# Exploring an antibody interface with a DUF1971 protein

The target is a DUF1971 domain-containing protein from Alphaproteobacteria, possibly just one domain of it, and the binder is an antibody Fv. All structures and outcomes here come from computer predictions of the interface, and none is measured. Residues are numbered sequentially along each chain.

Target sequence: MLNTFPNNLVRYSETSVFNEDTVPEGLQRNHKTKPGVWAKAVVTRGSIDYILEDTPEDVLRVDAGNFALIEPEVPHHVRVTGEVTFQLEFYRAQNT

Starting design: VH: QVQLQESGPGLVKPSQTLSLTCSFSGFSDSFSSIDIGWIRQPSGKGLEWLAHIDSSGMTDYNPSLKSRLTISKDTSKNQVSLKITSVTAADTAVYFCAREVPYISAFLDWGQGTLVTVSS VL: DIQMTQSTSSLSASVGDRVTITCRASQDIRYFLSWYQQKPGKAVKLLIYYDDRLNSGVPSRFSGSGSGTDYTLTISSLQQEDFATYFCLQTSGFSSTFGQGTKLEIK

Folding the sequences together gives this model.
């Protein structure tokens, strides 16, 4: 069961809005966020597939109006199979 | 396309505070947020990461230098500043600013560097 | 604090040689190793990120390999413009660390 998004996170960074032609190759290959960094892949048109490298058979399809929650240090990739509009938002705990 | 430029005092006397500014421009829609790090290089030596500030204003510092460093940003001027207090000759170096891209976790764009000499 | 070691400080080679430069981390940094090229008078250039991903515009003769704590930058056929100093960097946390650098000199 996926844990809830922690209450003490703030959005500290974001990407431009991507489409099927502009999505970075690096997002579509195995990668992960740094320790303590959460992300949301927010879809506004079309869909993406969000795939965990440890369970690649469990494809999460994320449709417009929804997001994939990306937990710290979890190896994953995004797969784009059609027209899409989405953006990444990055979150970390506010600290001193 | 993306441009960063350091400016600094050139010469600073020991025990004073060194102040540096990184000015940045030329960003496209693909880079909606700016994470800036400072790196220095003493003559004939390697690169040393000093500090980082993200687009939300959160900061991180090299632990060995943290007590002497302050990084800040002025979003209205597209500038990031670094201060180093109580400087010594060991702080003589070329100082670079560079943009870190979160989704690649690497410094993609670098300034040309500015030399700062600490001398009496 | 994660330490990065480039045990070779300088390396002499000829045009056409295959060159390898190594970098070792004090702990597992997989996914967070990048390589940089520095030449006098030029901005530092990102070559490789995420251990083995070639940055856009970097010639295909450059490649990265390794995992965990041991990483290698390879130049498959050295060109005149490749004589430079090469640095590895870890970014696995919010505190980053460079290796000491390896200067690649013409023989």
């Amino acid at each position: 069961m996926l844990n809830t998004f922690p209450n003490n996170l703030v959005r500290y960074s974001e990407t431009s809005v991507f489409n099927e032609d502009t999505v970075p190759e690096g997002l579509q290959r195995n990668h992960k966020t740094k320790p303590g960094v959460w992300a949301k892949a927010v879809v506004t048109r079309g869909s993406i597939d969000y795939i965990l490298e440890d369970t690649p058979e469990d494809v999460l399809r994320v449709d417009a109006g929804n997001f994939a929650l990306i937990e710290p240090e979890v190896p994953h990739h995004v797969r784009v199979t059609g027209e899409v509009t989405f953006q990444l938002e990055f979150y970390r705990a506010q600290n001193t | 396309q993306v441009q960063l430029q350091e400016s600094g005092p050139g010469l600073v006397k020991p025990s004073q505070t060194l102040s540096l500014t990184c000015s940045f421009s030329g960003f496209s829609d693909s880079f909606s947020s700016i994470d800036i790090g400072w790196i220095r290089q003493p003559s004939g030596k390697g690169l040393e990461w000093l500090a980082h500030i993200d687009s939300s204003g959160m900061t991180d510092y090299n632990p060995s230098l943290k007590s002497r460093l302050t990084i800040s940003k002025d979003t209205s001027k597209n500038q990031v500043s670094l201060k180093i207090t109580s400087v010594t000759a060991a702080d003589t170096a070329v100082y670079f600013c560079a943009r870190e891209v979160p989704y690649i976790s690497a410094f993609l764009d670098w300034g040309q560097g500015t030399l700062v000499t600490v001398s009496s | 604090d994660i330490q990065m070691t480039q045990s070779t400080s300088s390396l002499s080679a000829s045009v056409g040689d295959r060159v390898t430069i190594t970098c070792r981390a004090s702990q597992d940094i997989r996914y967070f190793l990048s390589w940089y090229q520095q030449k006098p008078g030029k901005a530092v250039k990102l070559l490789i990120y995420y251990d083995d991903r070639l940055n856009s515009g970097v010639p295909s003769r450059f490649s990265g390999s390794g995992s965990g704590t041991d990483y290698t930058l390879t130049i498959s056929s050295l060109q005149q413009e490749d004589f430079a100093t090469y640095f590895c960097l870890q970014t696995s946390g919010f505190s980053s660390t460079f290796g000491q650098g390896t200067k690649l000199e013409i023989k």

In the starting design, heavy-chain CDR-H2 lies against the target strand carrying Val10 and Tyr12, with heavy-chain Asp54 and Asp60 forming salt bridges to target Arg92. CDR-H3 reaches target Phe90, Thr15 and Pro24, and pairs heavy-chain Glu100 with target Lys34. The light chain covers the target loop from Arg29 to Lys34 and extends to Val37 and Arg92.

Each variant is built on, and compared with, the best design so far, called the incumbent.

## 1. Light-chain Y31G/F94Q

Light-chain Tyr31 in CDR-L1 hydrogen-bonds to target Asn30 and rests against His31, Lys32 and Pro75, while light-chain Phe94 in CDR-L3 lies on target Val37 and Arg92. Should I expect Y31G/F94Q to leave binding intact, or change it?

Change it, for the worse, according to the prediction. The variant cannot be placed on the target with confidence, so its contacts are unknown. Losing both aromatic rings plausibly removes much of the light chain's grip, but neither swap can be blamed individually.

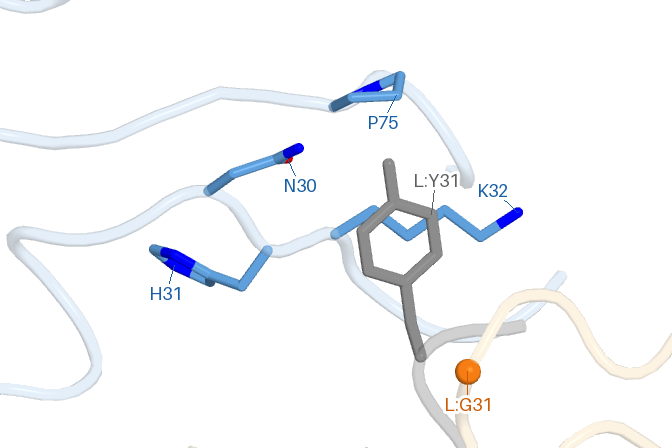
Light-chain Y31G, laid onto the earlier design's pose near target Asn30, His31, Lys32 and Pro75, with the old side chain gray, the new one orange and target residues blue. In every panel, a dashed line is a polar contact in that particular model; the text goes by what most predictions agree on, which may be fewer bonds.

## 2. Light-chain G93Y

Light-chain Gly93 in CDR-L3 hydrogen-bonds through its backbone to target Lys34. Any binding penalty from G93Y?

None is predicted, and no bonus either. The tyrosine keeps the backbone bond and adds contact with target Pro35. There seems to be room for a ring here, but little reward for it. The starting design remains the incumbent.

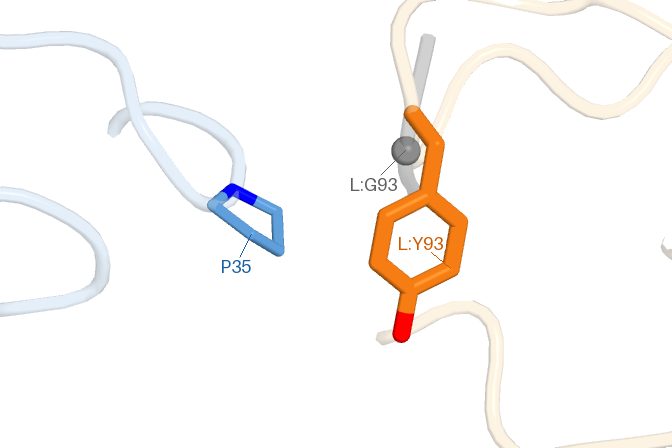
Light-chain G93Y beside target Pro35.

## 3. Light-chain R30K

Light-chain Arg30 in CDR-L1 only grazes target Asn30 and Lys32. Does R30K hurt binding?

No, it is predicted to help, and the variant becomes the incumbent. The lysine forms a salt bridge with Glu73 in a target loop. Elsewhere, heavy-chain Tyr103 gains contact with target Leu27 and a backbone hydrogen bond to target His31. Both arginine and lysine are positive, so the benefit probably comes from where the shorter lysine places its charge.

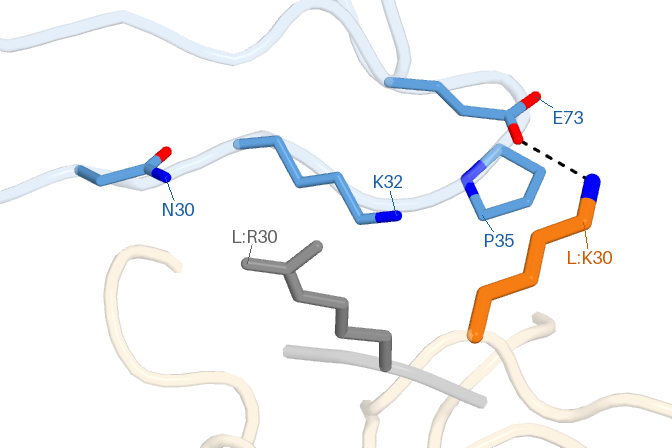
Light-chain R30K with target Asn30, Lys32, Pro35 and Glu73.

## 4. Light-chain S96F

Light-chain Ser96 in CDR-L3 has no consistent contact with the target. Should I expect S96F to leave binding intact, or change it?

Change it, for the better, in the model, so the swap is carried forward. The phenylalanine just brushes target Lys34, and light-chain Arg53 stops leaning on target Arg29. These contacts do not explain the gain. The ring might steady the antibody's own loops, but that is conjecture.

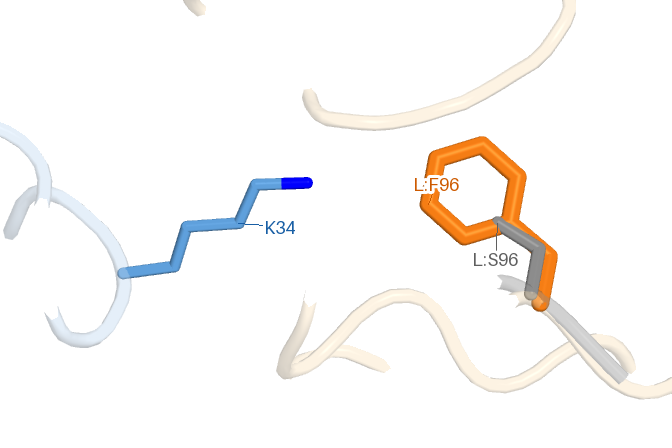
Light-chain S96F near target Lys34.

## 5. Light-chain T91A

Light-chain Thr91 in CDR-L3 makes a backbone hydrogen bond to target Lys34. Any binding penalty from T91A?

The prediction shows none, and no bonus either. The alanine is only in faint contact with Lys34, and heavy-chain Ser33 loses touch with target Glu14. The threonine's hydrogen bond appears dispensable, perhaps because other residues still hold that lysine. The incumbent keeps threonine.

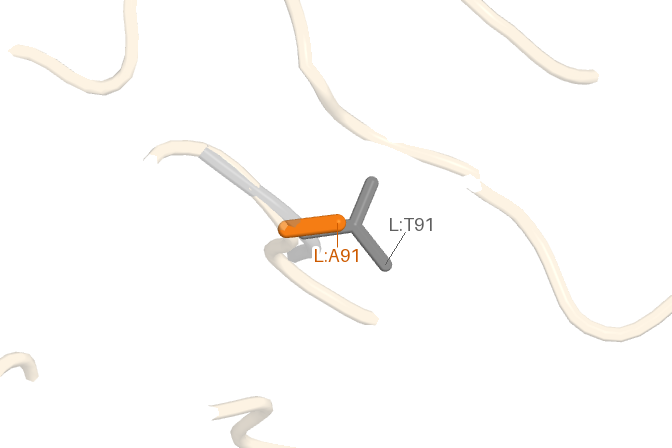
Light-chain T91A, with no target residue close enough to be drawn.

## 6. Heavy-chain S56R

Heavy-chain Ser56 in CDR-H2 sits against target Tyr12, and their backbones share a hydrogen bond. Does S56R hurt binding?

No, it helps the predicted binding and gives a new incumbent. The arginine keeps the backbone bond, lies along target Arg11 and Tyr12, and forms a salt bridge with target Glu14. Heavy-chain Met58 also gains contact with Tyr12.

There are costs: the new charge sits near the positive Arg11, heavy-chain Asp54 loses its salt bridge to target Arg92, and heavy-chain Ser55 loses its bond to the Tyr12 backbone. A long side chain that covers the strand and reaches its glutamate apparently outweighs them.

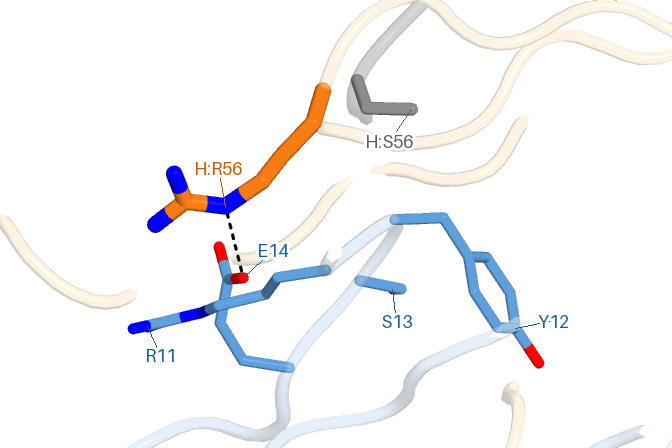
Heavy-chain S56R with target Arg11, Tyr12, Ser13 and Glu14.

## 7. Light-chain F94E

In the incumbent, light-chain Phe94 nestles against target Lys34, Val37 and Arg92. Should I expect F94E to leave binding intact, or change it?

Change it, and greatly for the worse, the model says. The glutamate finds no lasting partner, despite the positive residues nearby. Heavy-chain Asp54 regains its salt bridge to target Arg92, while heavy-chain Ser33 loses contact with target Glu14.

Lysine and arginine have long hydrocarbon stems, which together with valine probably offer a surface better suited to a ring than to a charge. That also fits the first variant, which had glutamine here. Phenylalanine stays.

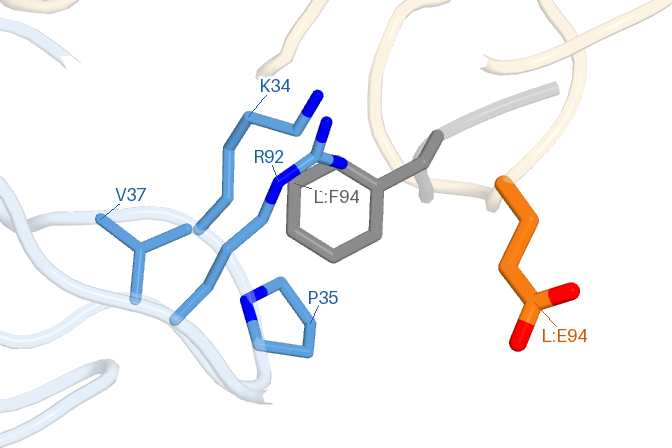
Light-chain F94E with target Lys34, Pro35, Val37 and Arg92.

## 8. Heavy-chain P102Y

Heavy-chain Pro102 in CDR-H3 rests on Phe90 in a target strand. Any binding penalty from P102Y?

Yes, a penalty is predicted, and the swap is dropped. The tyrosine touches target Tyr12 and Ser13 as well as Phe90, while heavy-chain Ser33 loses contact with target Glu14. The ring may be too bulky for this spot, nudging the neighbouring loops out of place even as it touches more of the target.

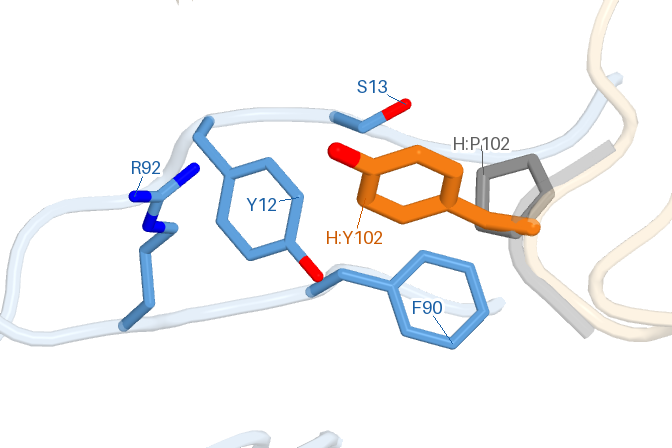
Heavy-chain P102Y with target Tyr12, Ser13, Phe90 and Arg92.

## 9. Heavy-chain D54Y/P102V

Heavy-chain Asp54 in CDR-H2 lies against target Tyr12, and heavy-chain Pro102 against target Phe90. Does D54Y/P102V hurt binding?

No, the pair is predicted to help, and both swaps join the incumbent. Each new residue keeps its predecessor's partner. Tyrosine may cover Tyr12 better than an aspartate that no longer has a salt bridge, and valine offers Phe90 a compact nonpolar surface. Either swap, or both, could account for the gain.

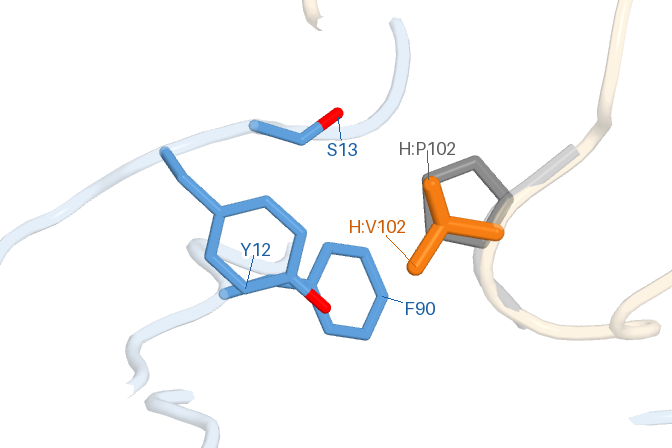
Heavy-chain P102V with target Tyr12, Ser13 and Phe90.

## 10. Heavy-chain S33R

Heavy-chain Ser33 in CDR-H1 touches target Glu14. Should I expect S33R to leave binding intact, or change it?

Leave it intact, by the model's account. The arginine lies against Glu14 without forming a salt bridge. That glutamate already pairs with heavy-chain Arg56, so another positive charge may have little to add. Serine is retained.

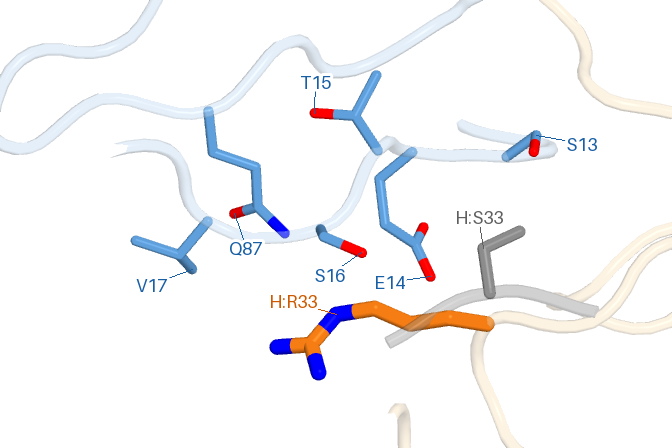
Heavy-chain S33R near target Ser13, Glu14, Thr15, Ser16, Val17 and Gln87.

## 11. Light-chain G93A

Light-chain Gly93 still holds target Lys34 through a backbone hydrogen bond. Any binding penalty from G93A?

None is expected, and no bonus either, so glycine stays. Alanine preserves the bond, as tyrosine did. The useful part of this position seems to be its backbone, which all three residues supply.

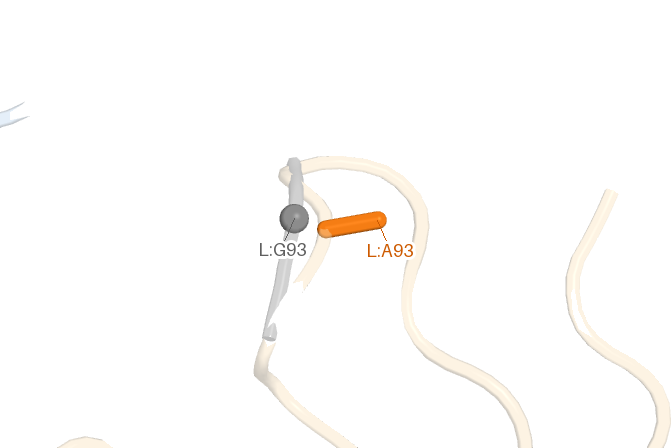
Light-chain G93A, with no target residue near enough to be shown.

## 12. Heavy-chain Y103D with light-chain Y50D

Heavy-chain Tyr103 in CDR-H3 spreads over target Thr15, Pro24, Leu27 and Phe90, and light-chain Tyr50 in CDR-L2 leans on target Lys32. Does Y103D/Y50D hurt binding?

No, predicted binding is essentially unchanged, and the incumbent stands. Heavy-chain Asp103 retains Thr15 and makes a backbone hydrogen bond to target His31, while light-chain Asp50 has no stable target contact.

Elsewhere, heavy-chain Val102 reaches target Ser13, the backbone of light-chain Lys30 bonds to target Lys32, and light-chain Arg53 bonds to the backbone of target Gly26. These additions may offset the lost rings, though the separate effect of each swap is unknown.

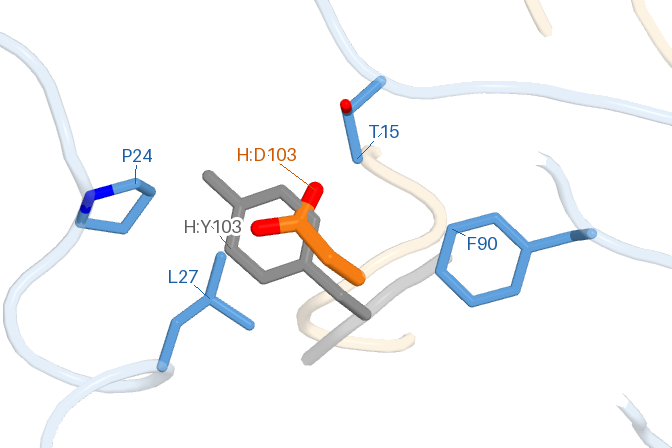
Heavy-chain Y103D with target Thr15, Pro24, Leu27 and Phe90.

## 13. Heavy-chain S33K

Heavy-chain Ser33 remains next to target Glu14. Should I expect S33K to leave binding intact, or change it?

Leave it intact, the prediction suggests, and the swap is not kept. Like arginine, lysine touches Glu14 without a salt bridge. Being close to an opposite charge is apparently not enough to produce a useful pairing.

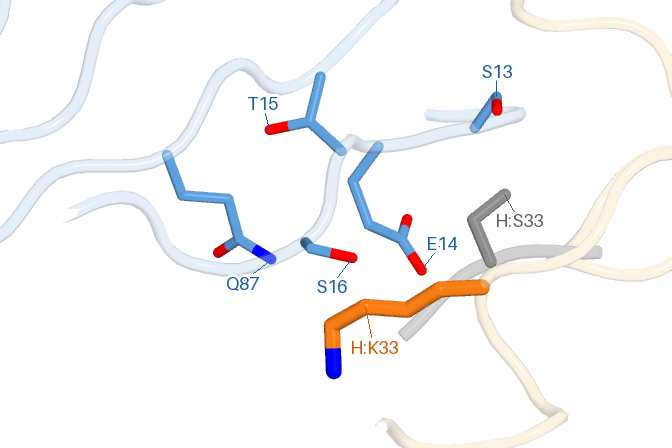
Heavy-chain S33K near target Ser13, Glu14, Thr15, Ser16 and Gln87.

## 14. Heavy-chain S105A

Heavy-chain Ser105 in CDR-H3 makes only glancing contact with target Lys34. Any binding penalty from S105A?

None in the model, and no bonus either. The alanine has no persistent target contact, which suggests the serine's hydroxyl contributes little. The incumbent is unchanged.

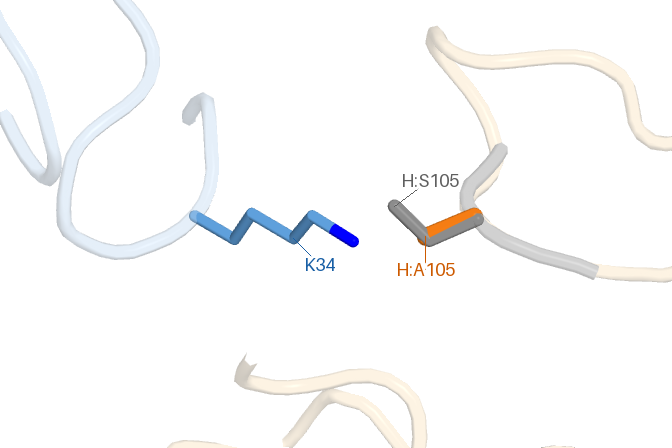
Heavy-chain S105A near target Lys34.

## 15. Heavy-chain V102F with light-chain S92A

Heavy-chain Val102 sits on target Phe90, and light-chain Ser92 in CDR-L3 skims target Lys34 and Pro35. Does V102F/S92A hurt binding?

Yes, it hurts predicted binding, so neither swap is kept. The alanine skims the same residues as the serine. The phenylalanine reaches target Thr15, Leu27 and Leu88 besides Phe90, while heavy-chain Tyr103 loses Thr15. Heavy-chain Ser55 trades its hydrogen bond with target Glu14 for bonds to that residue's backbone and to Ser13, which heavy-chain Arg56 now also touches.

This rearrangement and the earlier tyrosine result suggest that a ring crowds heavy-chain position 102, although a contribution from S92A cannot be excluded.

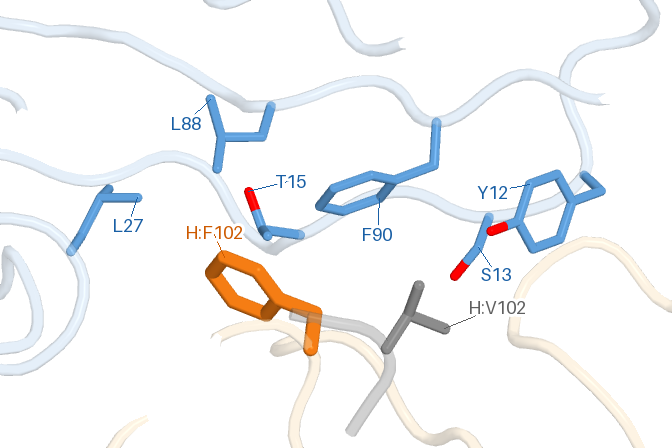
Heavy-chain V102F with target Tyr12, Ser13, Thr15, Leu27, Leu88 and Phe90.

## 16. Heavy-chain S32F

Heavy-chain Ser32 in CDR-H1 is just within reach of target Glu14. Should I expect S32F to leave binding intact, or change it?

Leave it intact, as far as the model can tell, and serine stays. The phenylalanine settles against target Ser16, a small polar residue that probably offers a ring little to bury.

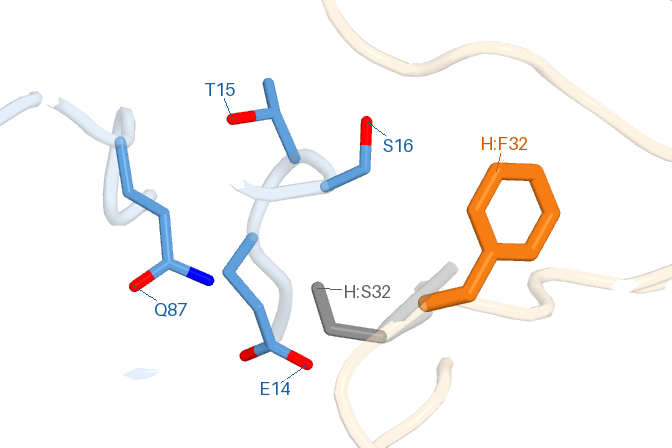
Heavy-chain S32F near target Glu14, Thr15, Ser16 and Gln87.

## The resulting design

The best design is variant 9, carrying light-chain R30K/S96F and heavy-chain D54Y/S56R/P102V. Its interface is modelled with confidence, and its predicted binding is far better than that of the starting design.

Final design: VH: QVQLQESGPGLVKPSQTLSLTCSFSGFSDSFSSIDIGWIRQPSGKGLEWLAHIYSRGMTDYNPSLKSRLTISKDTSKNQVSLKITSVTAADTAVYFCAREVVYISAFLDWGQGTLVTVSS VL: DIQMTQSTSSLSASVGDRVTITCRASQDIKYFLSWYQQKPGKAVKLLIYYDDRLNSGVPSRFSGSGSGTDYTLTISSLQQEDFATYFCLQTSGFSFTFGQGTKLEIK

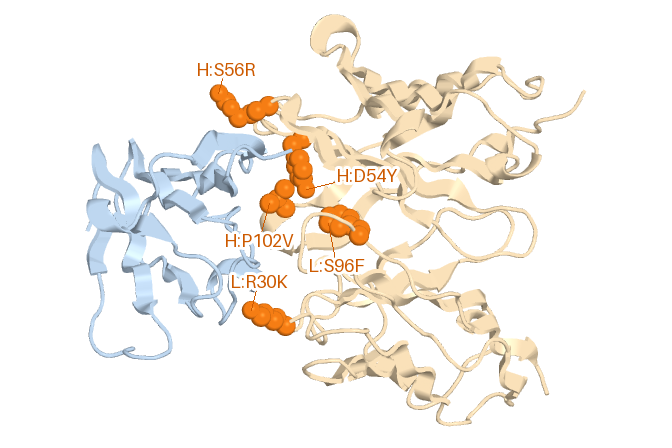
The whole final complex, with the target pale blue, the binder pale orange and the side chains that differ from the start shown as orange spheres.

## What does this target want from a binder?

The predictions most clearly favor an aromatic ring at light-chain position 94, against target Lys34, Val37 and Arg92. They also favor positive side chains that actually reach a glutamate: light-chain Lys30 for target Glu73, and heavy-chain Arg56 for target Glu14. Light-chain Phe96 is favored too, for reasons the contacts leave unclear.

Heavy-chain Tyr54 on target Tyr12 and a compact, nonpolar heavy-chain Val102 on target Phe90 are favored as a pair. Light-chain Phe32 along the target's Lys32 to Pro35 loop and heavy-chain Asp60 opposite target Arg92 also support the modelled interface, though neither was varied.

The predictions argue against glutamate at light-chain 94, against removing the rings at light-chain 31 and 94 together, and against a large aromatic residue at heavy-chain 102. The swaps tried at heavy-chain 32, 33 and 105 and light-chain 91 and 93 are tolerated but bring no predicted gain.